How does a binder grip a surface where aromatic rings sit among hydroxyl groups and charged side chains? The rings offer nonpolar packing, but any polar group buried beside them gives up water and needs a new partner. A site made mostly of loops on the DUF1566 domain-containing protein of Parabacteroides distasonis poses this problem, here for a nanobody.

Target sequence: MGGGKIDYDKYPNGVYILHVNGKLYTRAEWNAAWNDSAVGVALKTDNCRFVIAPEGLDEDNLPWSKYGAYEEVPGVTTTTEETIAIDDYKGEANTAAIVSHYGAGTDYAVGWCANYTFKNGAKGYLGACGEWLEAFNNKAEIDACMNLITGGIAIKAPYYYSSTQYDFYSAWGLTWSRKDVYANSKSIGFYVRPFAPLE

Starting nanobody: QVQLQESGGGLVQAGGSLRLSCAASGSDFSNNAMGWYRQAPGKQREFVAISIRGRTKYAGSVKGRFTISRDNAKNTVYLQMNSLEPEDTAVYYCNVDRDYRRYWGQGTQVTVSA

The predicted pose of the binder on its target:
Amino acid sequence: MGGGKIDYDKYPNGVYILHVNGKLYTRAEWNAAWNDSAVGVALKTDNCRFVIAPEGLDEDNLPWSKYGAYEEVPGVTTTTEETIAIDDYKGEANTAAIVSHYGAGTDYAVGWCANYTFKNGAKGYLGACGEWLEAFNNKAEIDACMNLITGGIAIKAPYYYSSTQYDFYSAWGLTWSRKDVYANSKSIGFYVRPFAPLE
Amino acid sequence: QVQLQESGGGLVQAGGSLRLSCAASGSDFSNNAMGWYRQAPGKQREFVAISIRGRTKYAGSVKGRFTISRDNAKNTVYLQMNSLEPEDTAVYYCNVDRDYRRYWGQGTQVTVSA
């Protein structure tokens, strides 16, 4: 009887639905009977792999920082250059550093993601700018997969924060409707969608 | 709910100065970021300056020429614009960040002639 760890390195790059059993299924392979067993929509690329939550804070908004504070948080990828920001894939590490700085809580975007628990038990993080951009580059298939699974809510807000810091005042994010990466004030509330590691 | 009213725009010759004002309705904004953005014809709105608790930040293109200040008793933010250039021609919008939202004024036109 061979029980083995799922080796995600063996899956081709692409978009998948992650089943609670740990397997990745393409949209074509997915069975409608499994819609309640989806953890979320997974992406694997040359640079990163993660699962996107099937829901988020889509009816309210939260600031990037606790209480909307304007502080440069240490240990977070920090840059004013877009070319560096879009190469940041350290969302989990950034989230950990930000939560270490502000503490646990669901009253700020990063803390909300860290407190979110996926169906497979994984804790969330706020995706880094590069992770969000990789997701955007696969938008059509990600949206299609979100529409299949039970409780799947379209990623449709005008703007999503990333965990990549710009400076004391701003953090990087992007729009889902078009490829538009830019920084916004940390004190402004935006909608939130957690990612989790695909391990 | 915050309403903002800009004033002080107009036509000025290159090298001249203007002082913009923006009054915010409501109570005490001393702990809220207040700032300025601008939008030239055919361009996206761009950051100019921000003031929060005695800290300031400026866009590189205006640093050294523009000075943001505020009067918290009047809920008013100012932009002193010196050494104006034709490239500064734009509609200038003030903003305030409050209750996790950004509020914008209607804008005031600044036109810098050669």

All structures and binding effects here are model predictions, not experimental findings. Numbering runs sequentially along each chain, without an antibody scheme.

At the start, the nanobody's CDR1 and CDR2 loops cover target Y70, F168 and Y169. In CDR3, binder D97 hydrogen-bonds to target Y70 and S185. Each candidate makes replacements in the parent sequence, meaning the best design so far.

## Candidate 1

Problem: What happens to affinity for the target when R55->I/R102->S is introduced into the binder?

Solution: Predicted affinity falls. In the parent sequence, R55 of CDR2 rests on target F168, and R102 of CDR3 hydrogen-bonds to target Y169. With both arginines shortened and their charges gone, the nanobody cannot be placed reliably. Either replacement could be responsible, and neither is kept.

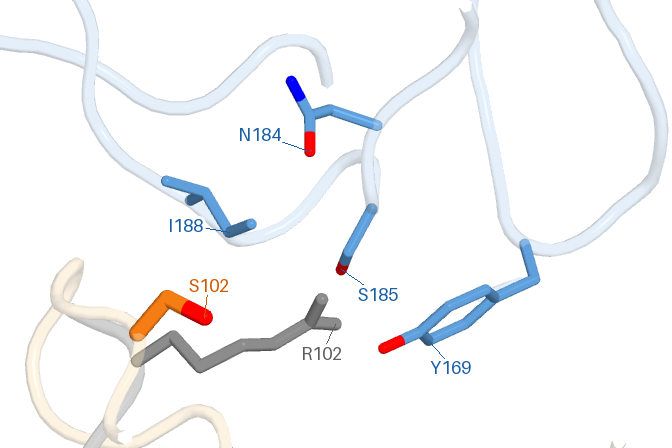
R102->S near target Y169, N184, S185 and I188, with the old side chain gray, the new one orange and target residues blue. These views use one predicted model apiece and draw its polar contacts as dashes; some don't hold up in repeat predictions, and the text doesn't count them.

## Candidate 2

Problem: What's R102->L likely to do to binding?

Solution: Likely diminish it greatly. Leucine cannot reproduce arginine's hydrogen bond to target Y169, and no dependable complex emerges. Lost reach or polarity may be the cause. The parent sequence keeps R102.

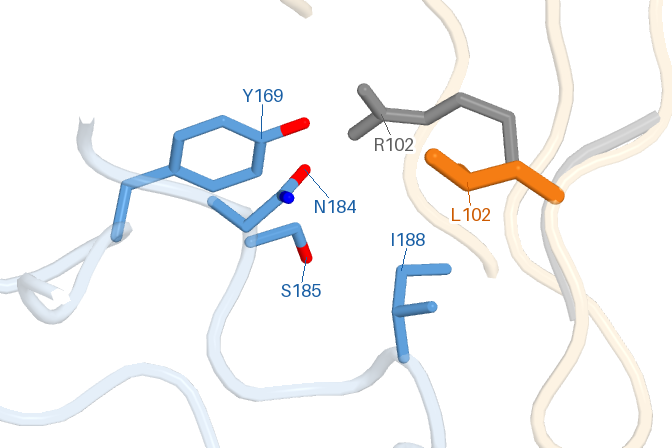
R102->L laid onto the parent's pose, near target Y169, N184, S185 and I188.

## Candidate 3

Problem: Does the I50->F variant still hold onto the target as well as before?

Solution: No, it is predicted to hold on far less well. Binder I50, in CDR2, lies against target Y169. Phenylalanine could in principle stack with that ring, but the variant's placement is uncertain, suggesting too little room for it. I50 stays.

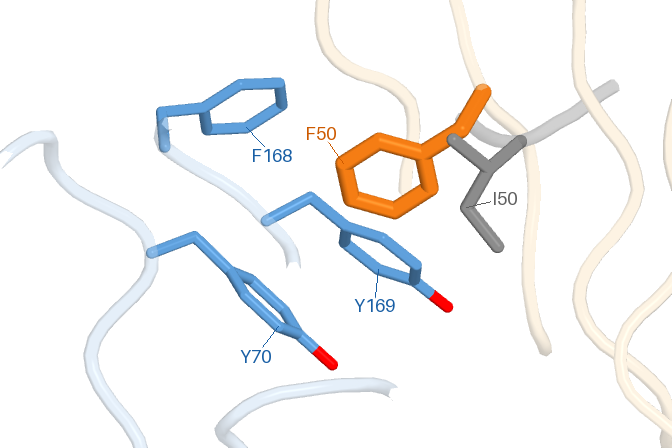
I50->F beside target Y70, F168 and Y169.

## Candidate 4

Problem: What happens to affinity when the binder receives I52->S/Y100->I?

Solution: Computed affinity falls. Binder I52, in CDR2, touches target Y70 and F168, while binder Y100, in CDR3, leans on target P63 and makes a backbone hydrogen bond with target G189. The variant has no clear docking position. Losing nonpolar surface at 52, the ring at 100, or both could explain this, and the pair is dropped.

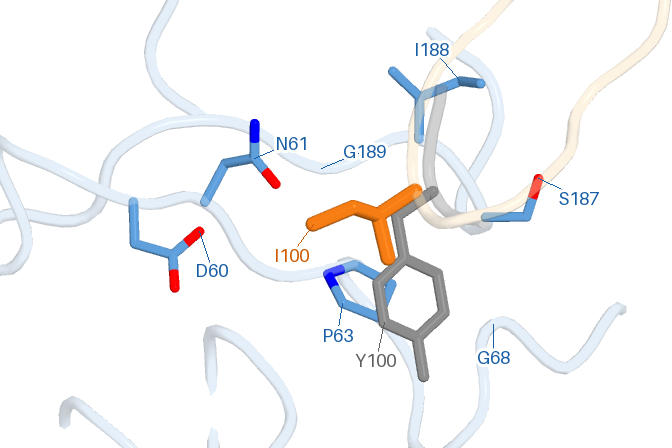
Y100->I overlaid on the parent's pose, with target residues including P63, I188 and G189.

## Candidate 5

Problem: What's K57->R/R101->L likely to do to binding?

Solution: Likely enhance it. Binder K57, in CDR2, forms a salt bridge with target D167. Arginine preserves it, packs against target Y166 and D167, and adds a hydrogen bond to target S170, as suits its broad, donor-rich guanidinium group. CDR3 position 101 only grazes target I188 before and after. The contacts point toward R57, though neither replacement is tested alone. Both enter the parent sequence.

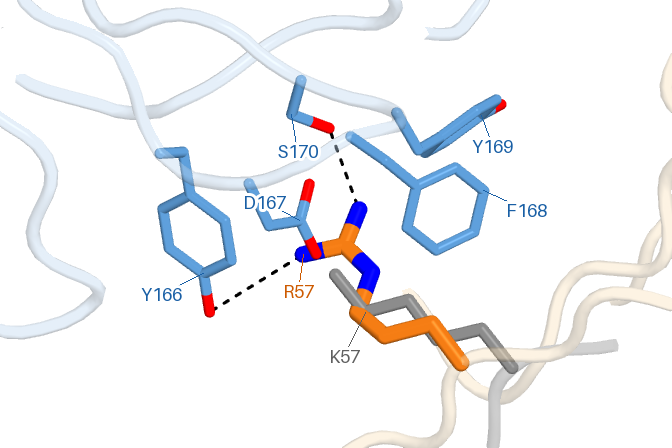
K57->R among target Y166, D167, F168, Y169 and S170.

## Candidate 6

Problem: Does the A33->P variant hold onto the target as well as its parent?

Solution: No, it is expected to hold on less well. This CDR1 position meets target Y70 as either alanine or proline, and binder R57 even gains contact with target Y169, so the contacts do not explain the loss. Proline's restricted backbone may strain the loop. A33 is retained.

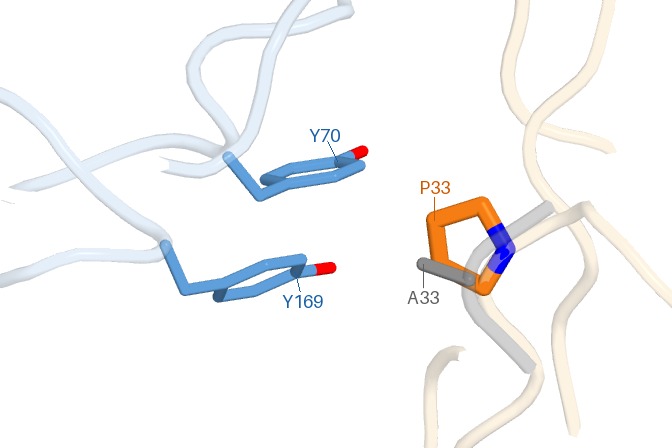
A33->P next to target Y70 and Y169.

## Candidate 7

Problem: What happens to affinity when L101->Y is introduced?

Solution: Predicted affinity holds roughly steady. Tyrosine, like leucine, only brushes target I188, so the added ring apparently finds little to engage. The parent sequence continues with L101.

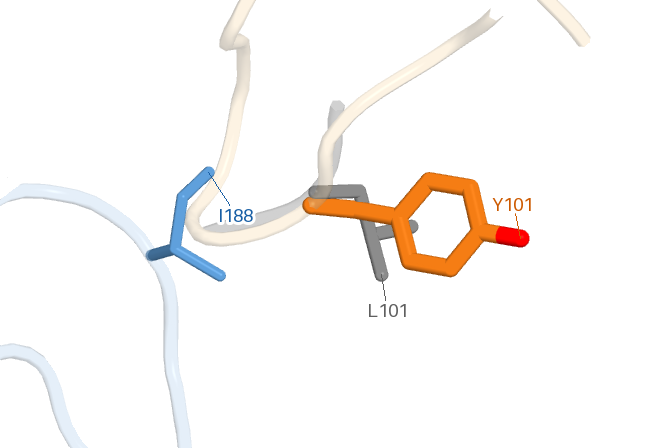
L101->Y with target I188.

## Candidate 8

Problem: What's Y100->S likely to do to binding?

Solution: Likely weaken it sharply, and the bound arrangement becomes uncertain. Serine retains the backbone atoms that bond to target G189 but lacks the ring that covers target P63. Aromatic rings pack well on proline, and this one may also steady the backbone pairing. Y100 remains.

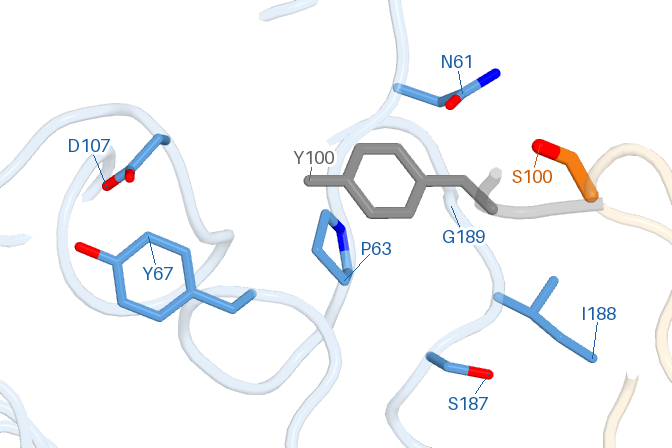
Y100->S with target residues including P63, Y67 and G189.

## Candidate 9

Problem: Does the A33->V/R57->E variant keep its grip on the target?

Solution: No, its modelled grip is far weaker, with no trustworthy pose. Glutamate would put a negative charge where arginine pairs with target D167 and bonds to target S170. Valine adds bulk where alanine meets target Y70. Repulsion and crowding are both plausible but cannot be separated here. Neither replacement is kept.

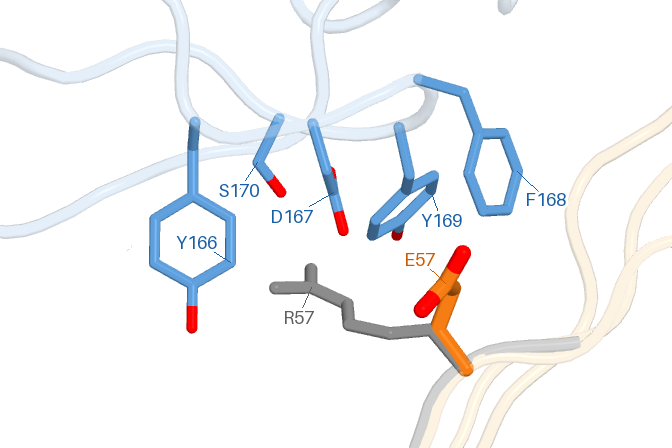
R57->E laid onto the parent's pose, beside target Y166 through S170.

## Candidate 10

Problem: What happens to affinity with R55->V in the binder?

Solution: Affinity is predicted to fall. Valine still touches target F168, so merely reaching that ring seems insufficient. Arginine's long chain and flat, positive tip probably suit an aromatic face better. R55 stays.

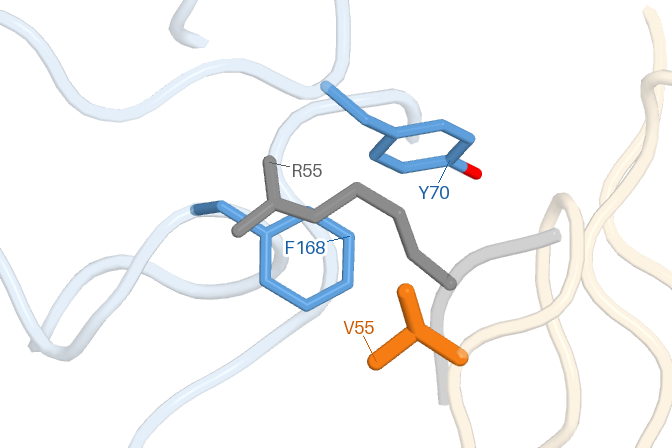
R55->V near target Y70 and F168.

## Candidate 11

Problem: What's R102->L likely to do now that the parent sequence carries R57 and L101?

Solution: Likely diminish binding greatly, as before. The group that bonds to target Y169 is removed, and again no reliable complex forms. The replacements elsewhere evidently cannot compensate, so R102 is retained.

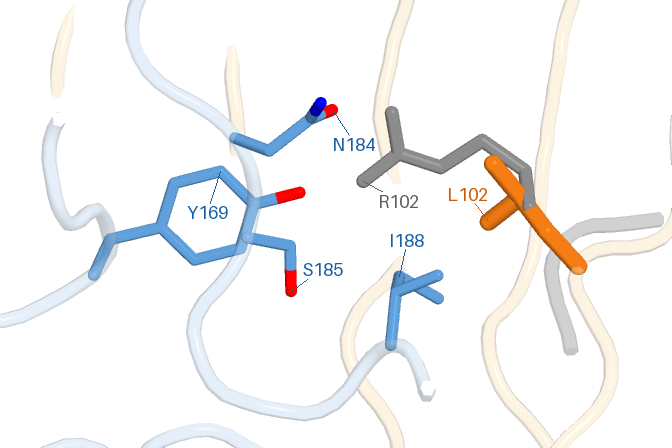
R102->L superimposed on the parent's pose, with target Y169, N184, S185 and I188.

## Candidate 12

Problem: Does the R102->W variant still hold on as well as before?

Solution: Yes, about as well, by prediction. The hydrogen bond to target Y169 disappears, but tryptophan settles against target I188, and binder Y100 gains contact with target Y67. That bond thus appears dispensable when a large, flat side chain supplies packing, which leucine may be too small to do. With no clear gain, R102 stays.

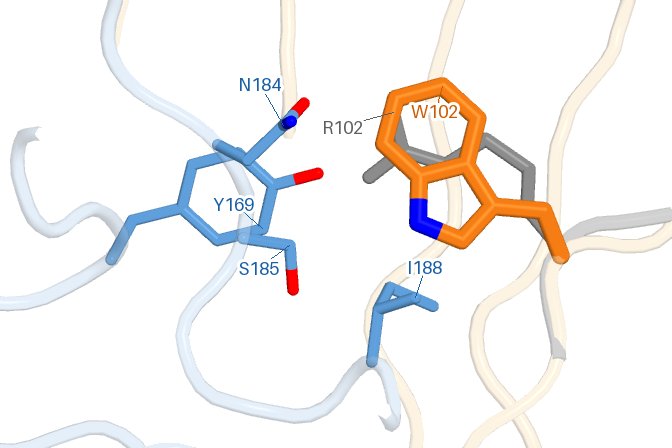
R102->W near target Y169, N184, S185 and I188.

## Candidate 13

Problem: What happens to affinity when R55->E is introduced?

Solution: Computed affinity falls. Glutamate keeps the contact with target F168, but a carboxylate is generally a poorer partner than a cation for an electron-rich ring. Since neutral valine also loses ground, the absence of arginine may matter more than the negative charge. The parent sequence is unchanged.

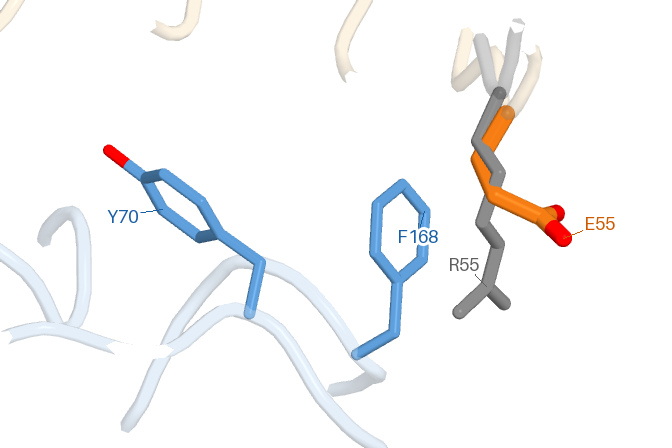
R55->E beside target Y70 and F168.

## Candidate 14

Problem: What's I50->V likely to do to binding?

Solution: Likely enhance it. Valine is one carbon smaller yet still meets target Y169. Binder R57 now also reaches that ring, and binder R102 lies against target I188. Given the large predicted loss with phenylalanine, a reasonable inference is that this spot is tight and trimming it lets the surfaces settle together. V50 is carried forward.

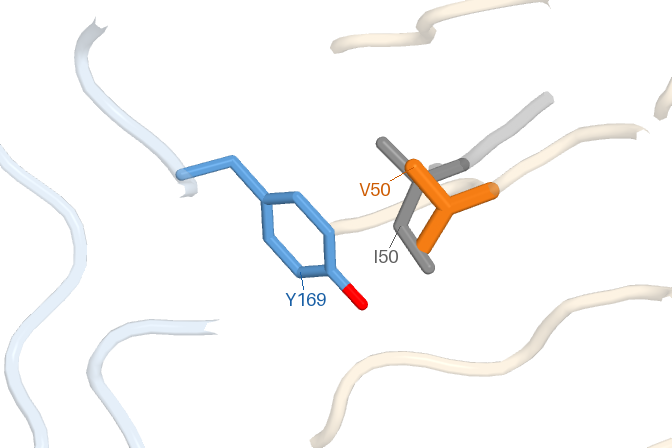
I50->V next to target Y169.

## Candidate 15

Problem: Does the R55->L/Y100->L variant hold onto the target as well as its parent?

Solution: No, it is predicted to hold on far less well, and its position is unresolved. Leucines displace the cation on target F168 and the ring on target P63. Other replacements at each position are unfavorable alone, so both may contribute. Neither is adopted.

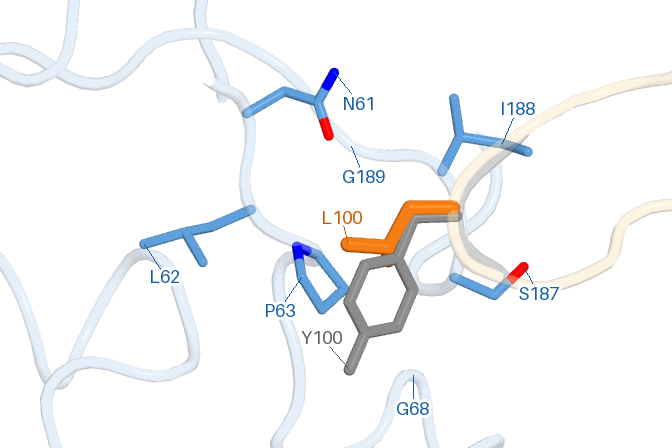
Y100->L overlaid on the parent's pose, with target residues including P63, I188 and G189.

## Candidate 16

Problem: What happens to affinity when the binder takes on R57->W?

Solution: Predicted affinity falls steeply, leaving no credible docking. Binder R57 contacts target Y166 and Y169 while bonding to target D167 and S170. Tryptophan offers packing surface, but it cannot form the salt bridge and may be too bulky. R57 remains.

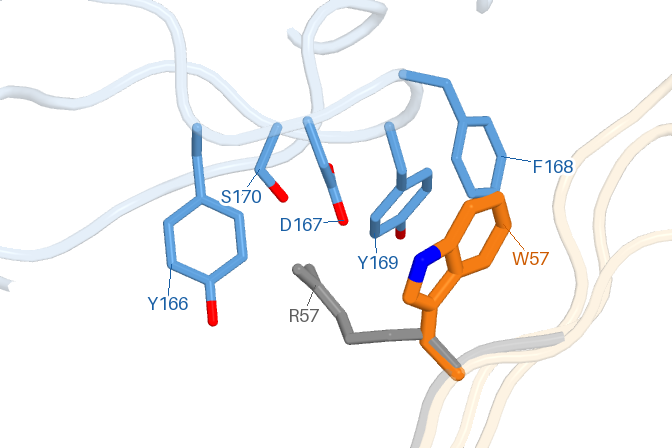
R57->W laid onto the parent's pose, beside target Y166 through S170.

## Candidate 17

Problem: What's D97->E likely to do to binding?

Solution: Likely enhance it greatly. In the current parent sequence, D97 of CDR3 rests on target I188 without the hydrogen bonds it has in the starting design. Glutamate carries the same charge one methylene farther, bonding to target Y70, Y169, S185 and S187 while packing against Y169 and I188. The extra reach seems to seat its carboxylate among these hydroxyl donors.

Nearby, binder R102 trades its bond to target Y169 for one to target N184, and binder R57 loses contact with target Y169. E97 joins the parent sequence.

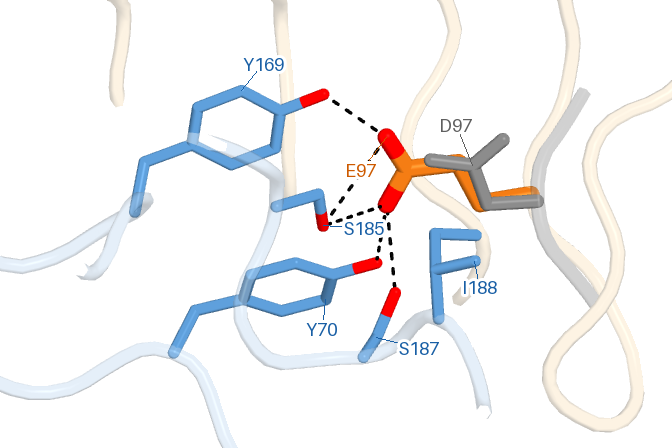
D97->E among target Y70, Y169, S185, S187 and I188.

## Candidate 18

Problem: Does the R55->S variant still hold on as well as before?

Solution: No, its expected hold is far weaker, and no convincing pose is found. Binder R55 by now hydrogen-bonds to the backbone of target Y70 as well as lying on target F168. Serine is probably too short for either role, and R55 is kept.

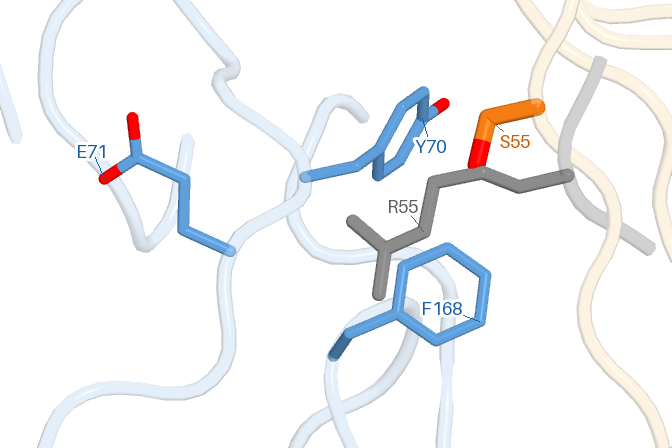
R55->S near target Y70, E71 and F168.

## The resulting design

The best design overall carries I50->V/K57->R/D97->E/R101->L and is predicted to bind far better than the starting nanobody. Its interface is modelled with confidence and includes binder framework residue F47 against target Y169.

Final nanobody: QVQLQESGGGLVQAGGSLRLSCAASGSDFSNNAMGWYRQAPGKQREFVAVSIRGRTRYAGSVKGRFTISRDNAKNTVYLQMNSLEPEDTAVYYCNVERDYLRYWGQGTQVTVSA

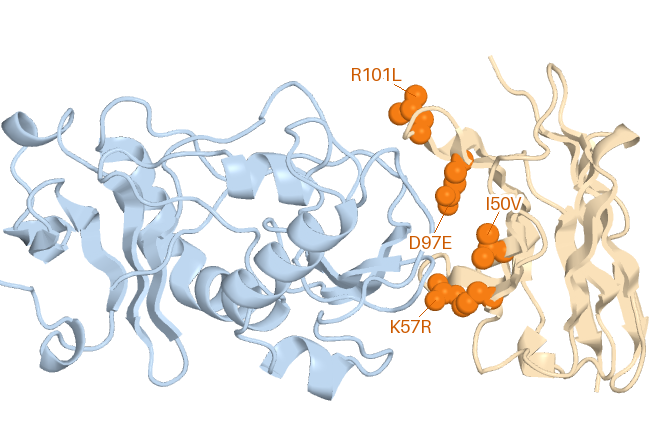
The whole final complex, with the target pale blue, the binder pale orange and side chains that differ from the start as orange spheres.

## What this target wants

The predictions favor polar side chains with enough reach to meet their partners: glutamate at binder 97 for the hydroxyls of target Y70, Y169, S185 and S187, and arginine at 57 for target D167 and S170. They also favor arginine at 55 on target F168, and tyrosine at 100 on target P63, its backbone paired with target G189.

Compact nonpolar residues, binder A33, V50 and I52, cover the target's rings. Binder position 102 accepts arginine or tryptophan beside target I188, while peripheral 101 takes leucine or tyrosine about equally.

The predictions argue against proline at binder 33, phenylalanine at 50, shorter side chains at 55, tryptophan at 57, serine at 100 and leucine at 102. An acid facing target D167 is also suspect, though it is tried only alongside another replacement. Despite the site's many rings, the modelled gains at its core come with small adjustments of length and shape that preserve each side chain's chemistry.